# Substitutions in a minibinder against UbiX

The target was UbiX, a flavin prenyltransferase. Its site combined helices and loops, with charged and polar side chains lying beside small hydrophobic patches. The structures and binding effects described here were all inferred by computation, not observed.

Target sequence: MYISRVFLGITGASGVIYGVKVLELLKKAGVEVHLSISKTAERVMRLETDYDVEEVKSLADYVWDEHDMTAPPASGSYPIDAVAIVPCSTKTLAAIANGITLNLITRAAEVGLKERRRVVLVIRESPLSLVHIRNMELATMAGAIVMPAAPGFYTRPKTLEELVTTFAGRVLDALGVKHSFTPRWRQAQ

Starting 65-residue binder: GRSPDEEAEFQEDLQLLRAFQAQGLIDVDDPDFDPDDPDFRRDYAPLFDSDDDFYRAIEALLAER

The binder's first helix initially lay against target residues including T40, R43, K91 and I100, while its second helix met target T90, A94 and V131. Each round made one substitution in the parent sequence, meaning the best design up to that point.

## Round 1: L to Q at position 47

Binder L47, in the second helix, rested against target T90 and A94. With glutamine there, the target was predicted to find the binder a much looser partner, and leucine stayed. No reliable pose emerged. In this sequence, the polar amide may have found nothing to make up for the lost hydrophobic packing.

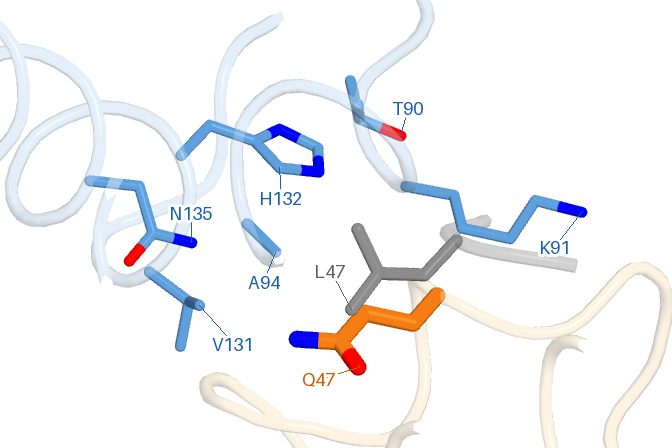
L to Q at binder position 47 near target T90, A94 and V131, with the old side chain gray, the new one orange and target residues blue. In every panel, a dashed line is a polar contact in that particular model; the text counts only contacts that most of the models share.

## Round 2: E to D at position 12

Binder E12, in the first helix, hydrogen-bonded to target H67 and N103, formed a salt bridge with K91 and touched L102, though it lay near the like charge of E66. The predicted change in binding with aspartate was a decrease, so E12 remained. The variant's placement was uncertain, but aspartate keeps the charge while losing a methylene, which suggested that reach mattered.

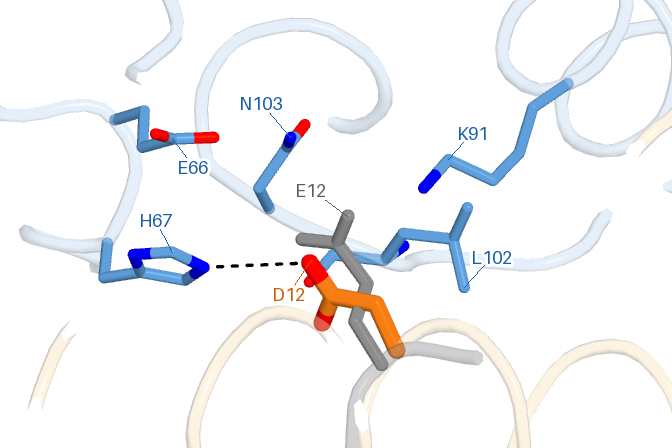
E to D at binder position 12, with target E66, H67, K91 and N103.

## Round 3: E to R at position 9

Binder E9, in the first helix, made a hydrogen bond to target T40 and a salt bridge with target R43. The arginine variant was expected to come out far behind the parent sequence and was dropped. It could not be placed with confidence. Reversing the charge probably turned attraction to this basic patch into repulsion.

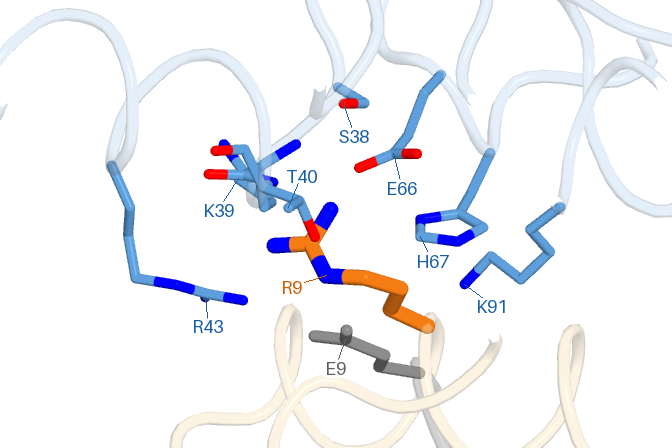
E to R at binder position 9, overlaid on the earlier design's pose, with target T40, R43 and K91.

## Round 4: Q to K at position 23

Binder Q23, late in the first helix, hydrogen-bonded to the backbone of target N98. Relative to the parent sequence, lysine strengthened the modelled association and was carried forward. K23 lay against N98 without that hydrogen bond. The contacts did not clearly explain the gain, although added positive charge may have suited this very acidic binder.

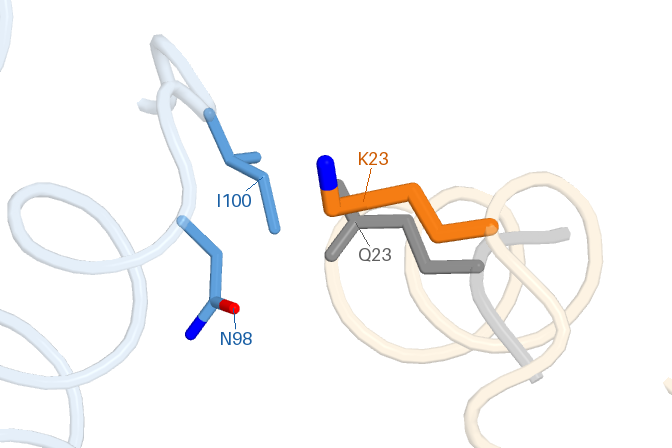
Q to K at binder position 23, with target N98 and I100.

## Round 5: D to E at position 39

Binder D39, in the second helix, had no lasting contact with the target. With glutamate, the binder was predicted to be an essentially unchanged partner, and D39 was retained. E39 also stayed clear of the target, as might be expected of a conservative change outside the interface. Binder L47 lost its contact with target T90, and binder D49 its hydrogen bond to target T40, at no evident cost.

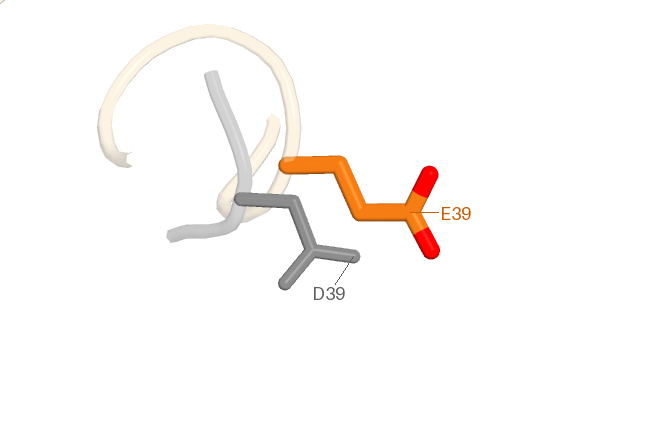
D to E at binder position 39, with no target residue near enough to draw.

## Round 6: K to R at position 23

Binder K23 leaned on target N98. Arginine brought no appreciable change in predicted binding, so lysine stayed. R23 hydrogen-bonded to the backbones of target N98 and G99, while the hydrogen bonds from binder E12 to target H67 and from binder D49 to target T40 disappeared. Gains and losses may have cancelled, or a long basic side chain may have been all this position needed.

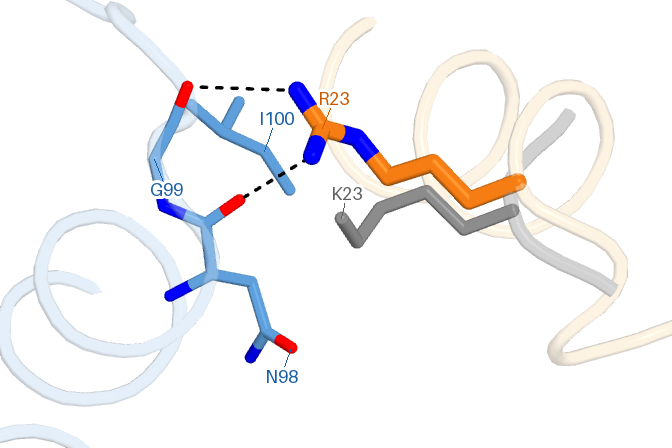
K to R at binder position 23, with target N98, G99 and I100.

## Round 7: E to L at position 12

Binder E12 still engaged target H67, N103 and K91, close to E66. The leucine variant was expected to fall well behind the parent sequence and was set aside. It yielded no dependable pose. Leucine would remove any repulsion from E66, but can form neither hydrogen bonds nor a salt bridge. Together with round 2, this suggested a need for both glutamate's polar end and its length.

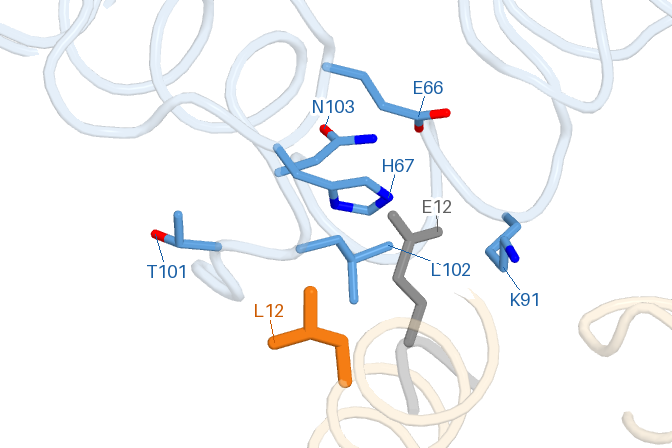
E to L at binder position 12, with target E66, H67, K91 and N103.

## Round 8: D to Y at position 43

Binder D43, in the second helix, touched target V131. Tyrosine strengthened the computed association and entered the parent sequence. Y43 spread across target L130, V131 and R134, where its broad ring probably covered nonpolar surface better than a small carboxylate could. Elsewhere, binder K23, L25 and P46 gained contacts with target I100, N98 and S129, respectively, while hydrogen bonds to target H67 and T90 were lost.

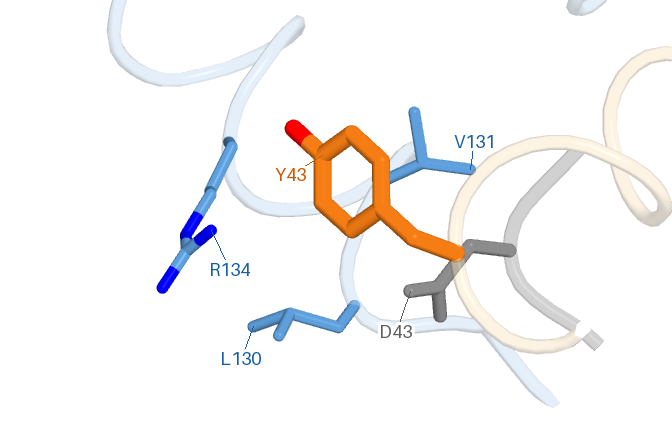
D to Y at binder position 43, with target L130, V131 and R134.

## Round 9: Y to I at position 43

Binder Y43 covered target L130, V131 and R134. With isoleucine, the target was predicted to find a far looser partner, and tyrosine was kept. I43 reached only V131, and the contacts of binder L25 with target N98 and binder P46 with target S129 went too. Hydrophobicity alone seemed insufficient without the ring's reach and flat face.

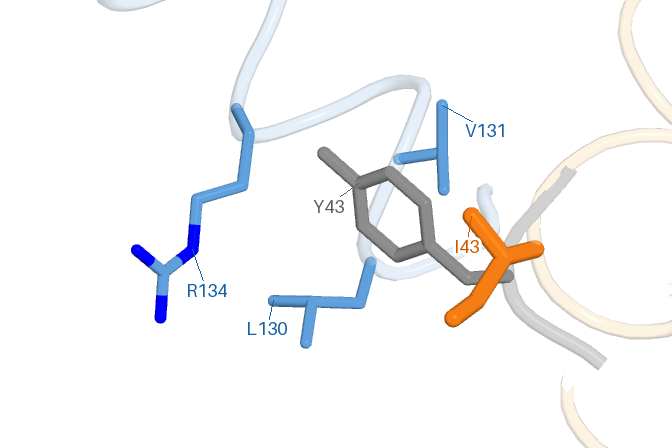
Y to I at binder position 43, with target L130, V131 and R134.

## Round 10: E to Q at position 9

In the current parent sequence, binder E9 formed a salt bridge with target K91. The predicted effect of glutamine was a large decrease in binding, so E9 stayed. No trustworthy pose was found. Glutamine has nearly glutamate's shape, so this result and round 3 both pointed to the negative charge as the important feature.

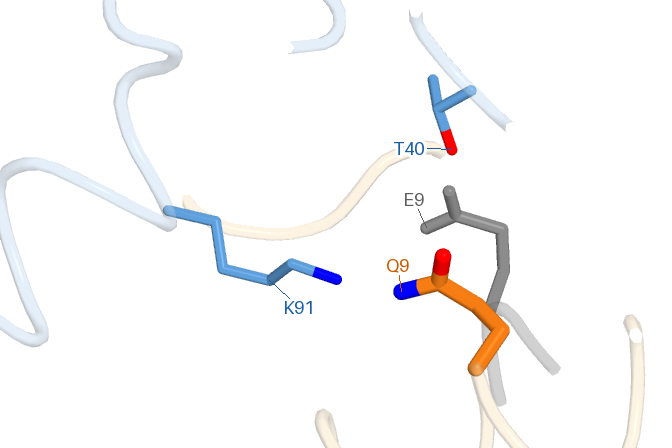
E to Q at binder position 9, with target T40 and K91.

## Round 11: A to G at position 19

Binder A19, in the first helix, sat against target I100. The glycine variant was expected to come out ahead and became the parent sequence. G19 only grazed I100, and binder K23 lost contact with it, but binder L16 now reached target A95. Glycine usually destabilizes a helix, yet removing the methyl group may have let this one settle more favorably against the target.

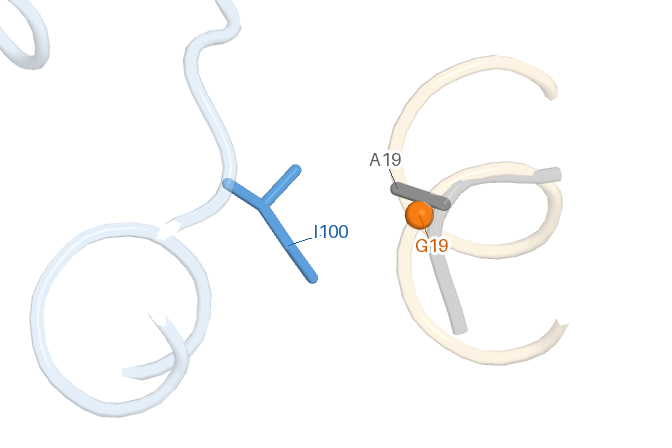
A to G at binder position 19, with target I100.

## Round 12: G to Y at position 19

Binder G19 made only glancing contact with target I100. Relative to the parent sequence, tyrosine greatly weakened the modelled association, and glycine remained. The binding pose was uncertain. A bulky ring probably could not fit where even alanine had fared less well than glycine.

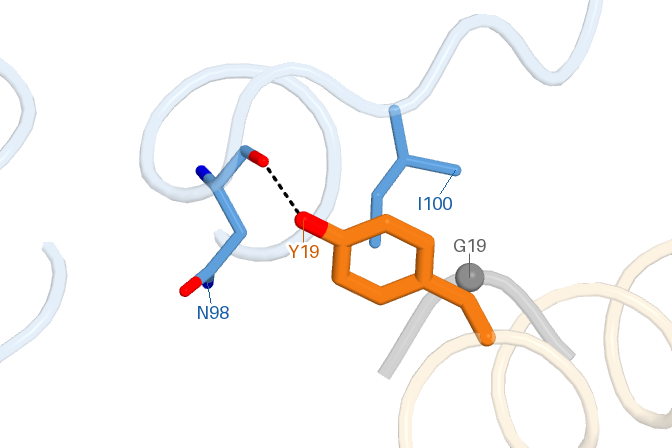
G to Y at binder position 19, with target N98 and I100.

## Round 13: L to Q at position 47

Binder L47 now lay against target T90, A94 and V131, in a parent sequence carrying K23, Y43 and G19. With glutamine, the target was predicted to find a tighter partner, and the substitution was adopted. Q47 kept the contacts with A94 and V131 and hydrogen-bonded to target N135. Binder E12 regained its hydrogen bond to target H67, while binder E9 lost its salt bridge to target K91 and binder Y43 left target L130.

This reversed the result of round 1. The intervening substitutions may have seated the second helix so that the amide could find a partner, but no variant showed which of them was responsible.

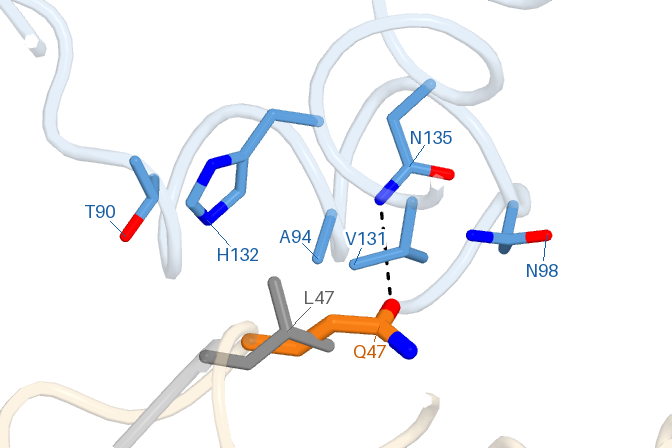
L to Q at binder position 47, with target A94, V131 and N135.

## Round 14: Y to Q at position 43

Binder Y43 rested on target V131 and R134. The computed change in binding with glutamine was a steep decrease, so tyrosine stayed. Q43 merely brushed those residues. Like aspartate and isoleucine, it apparently lacked the broad surface needed to cover this patch.

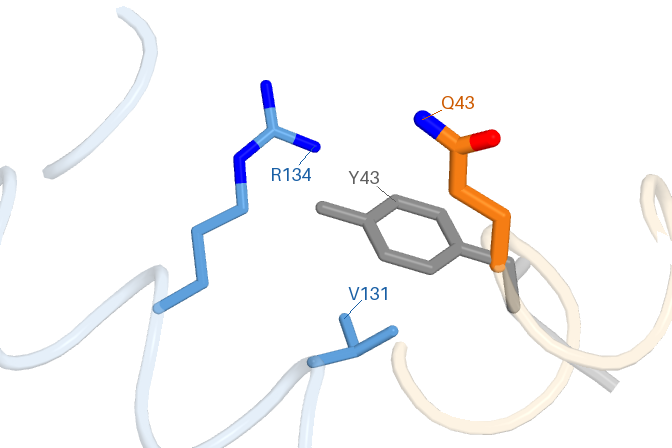
Y to Q at binder position 43, with target V131 and R134.

## Round 15: D to I at position 13

Binder D13, in the first helix, formed a salt bridge with target K91. The isoleucine variant was expected to trail the parent sequence by a wide margin and was discarded. Its position on the target was unresolved. The likely cost was trading one of the lysine's acidic partners for a nonpolar side chain.

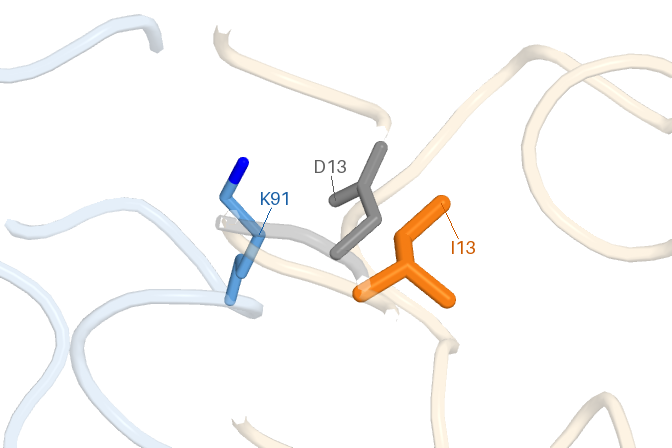
D to I at binder position 13, overlaid on the earlier design's pose, with target K91.

## Round 16: F to L at position 48

Binder F48, in the loop after the second helix, only skimmed target T90. Leucine sharply weakened the predicted association, and phenylalanine was retained. L48 made no persistent target contact, and hydrogen bonds from binder E9, E12 and P46 to target T40, H67 and H132, respectively, were lost. F48's slight direct contact could hardly explain this, so the ring may have supported the binder's own fold.

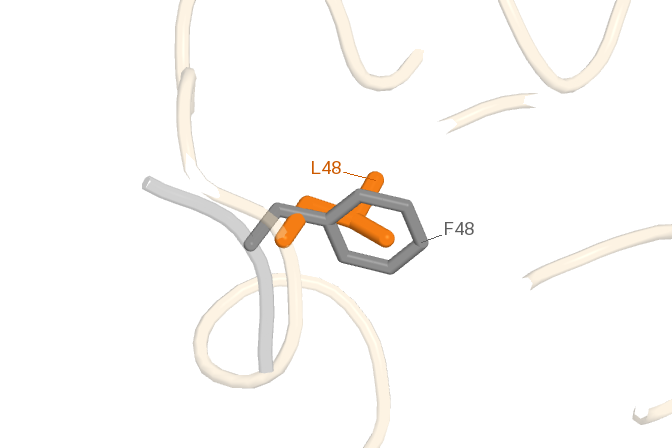
F to L at binder position 48, with no target residue near enough to draw.

## The final design

The best design came from round 13 and combined A to G at position 19, Q to K at 23, D to Y at 43 and L to Q at 47. It was predicted to bind far better than the starting design, with a confidently modelled interface.

Final sequence: GRSPDEEAEFQEDLQLLRGFQAKGLIDVDDPDFDPDDPDFRRYYAPQFDSDDDFYRAIEALLAER

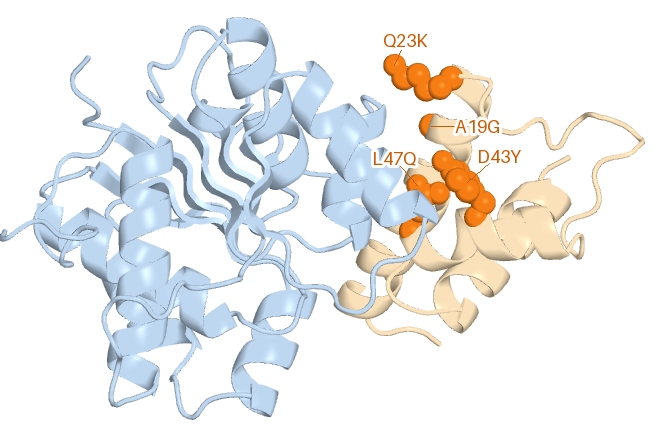
The whole final complex, with the target pale blue, the binder pale orange and side chains that differ from the start shown as orange spheres.

## What the predictions favored

On the first helix, the predictions favored acidic residues: binder E9 facing target T40 and R43, E12 reaching target H67, N103 and K91, and D13 paired with target K91. Binder L16 and F20 supplied hydrophobic packing around target I100, though neither was varied. Position 19 did best as glycine, and position 23 with lysine or arginine.

On the second helix, they favored tyrosine at binder position 43, over target V131 and R134. Glutamine at binder position 47, bonding to target N135, was preferred only once the other substitutions were in place.

The changes to avoid, by these predictions, were removing charge at binder positions 9, 12 or 13, shortening E12, adding bulk at 19, and giving up the aromatic ring at 43 or 48, even though F48 had little direct contact with the target.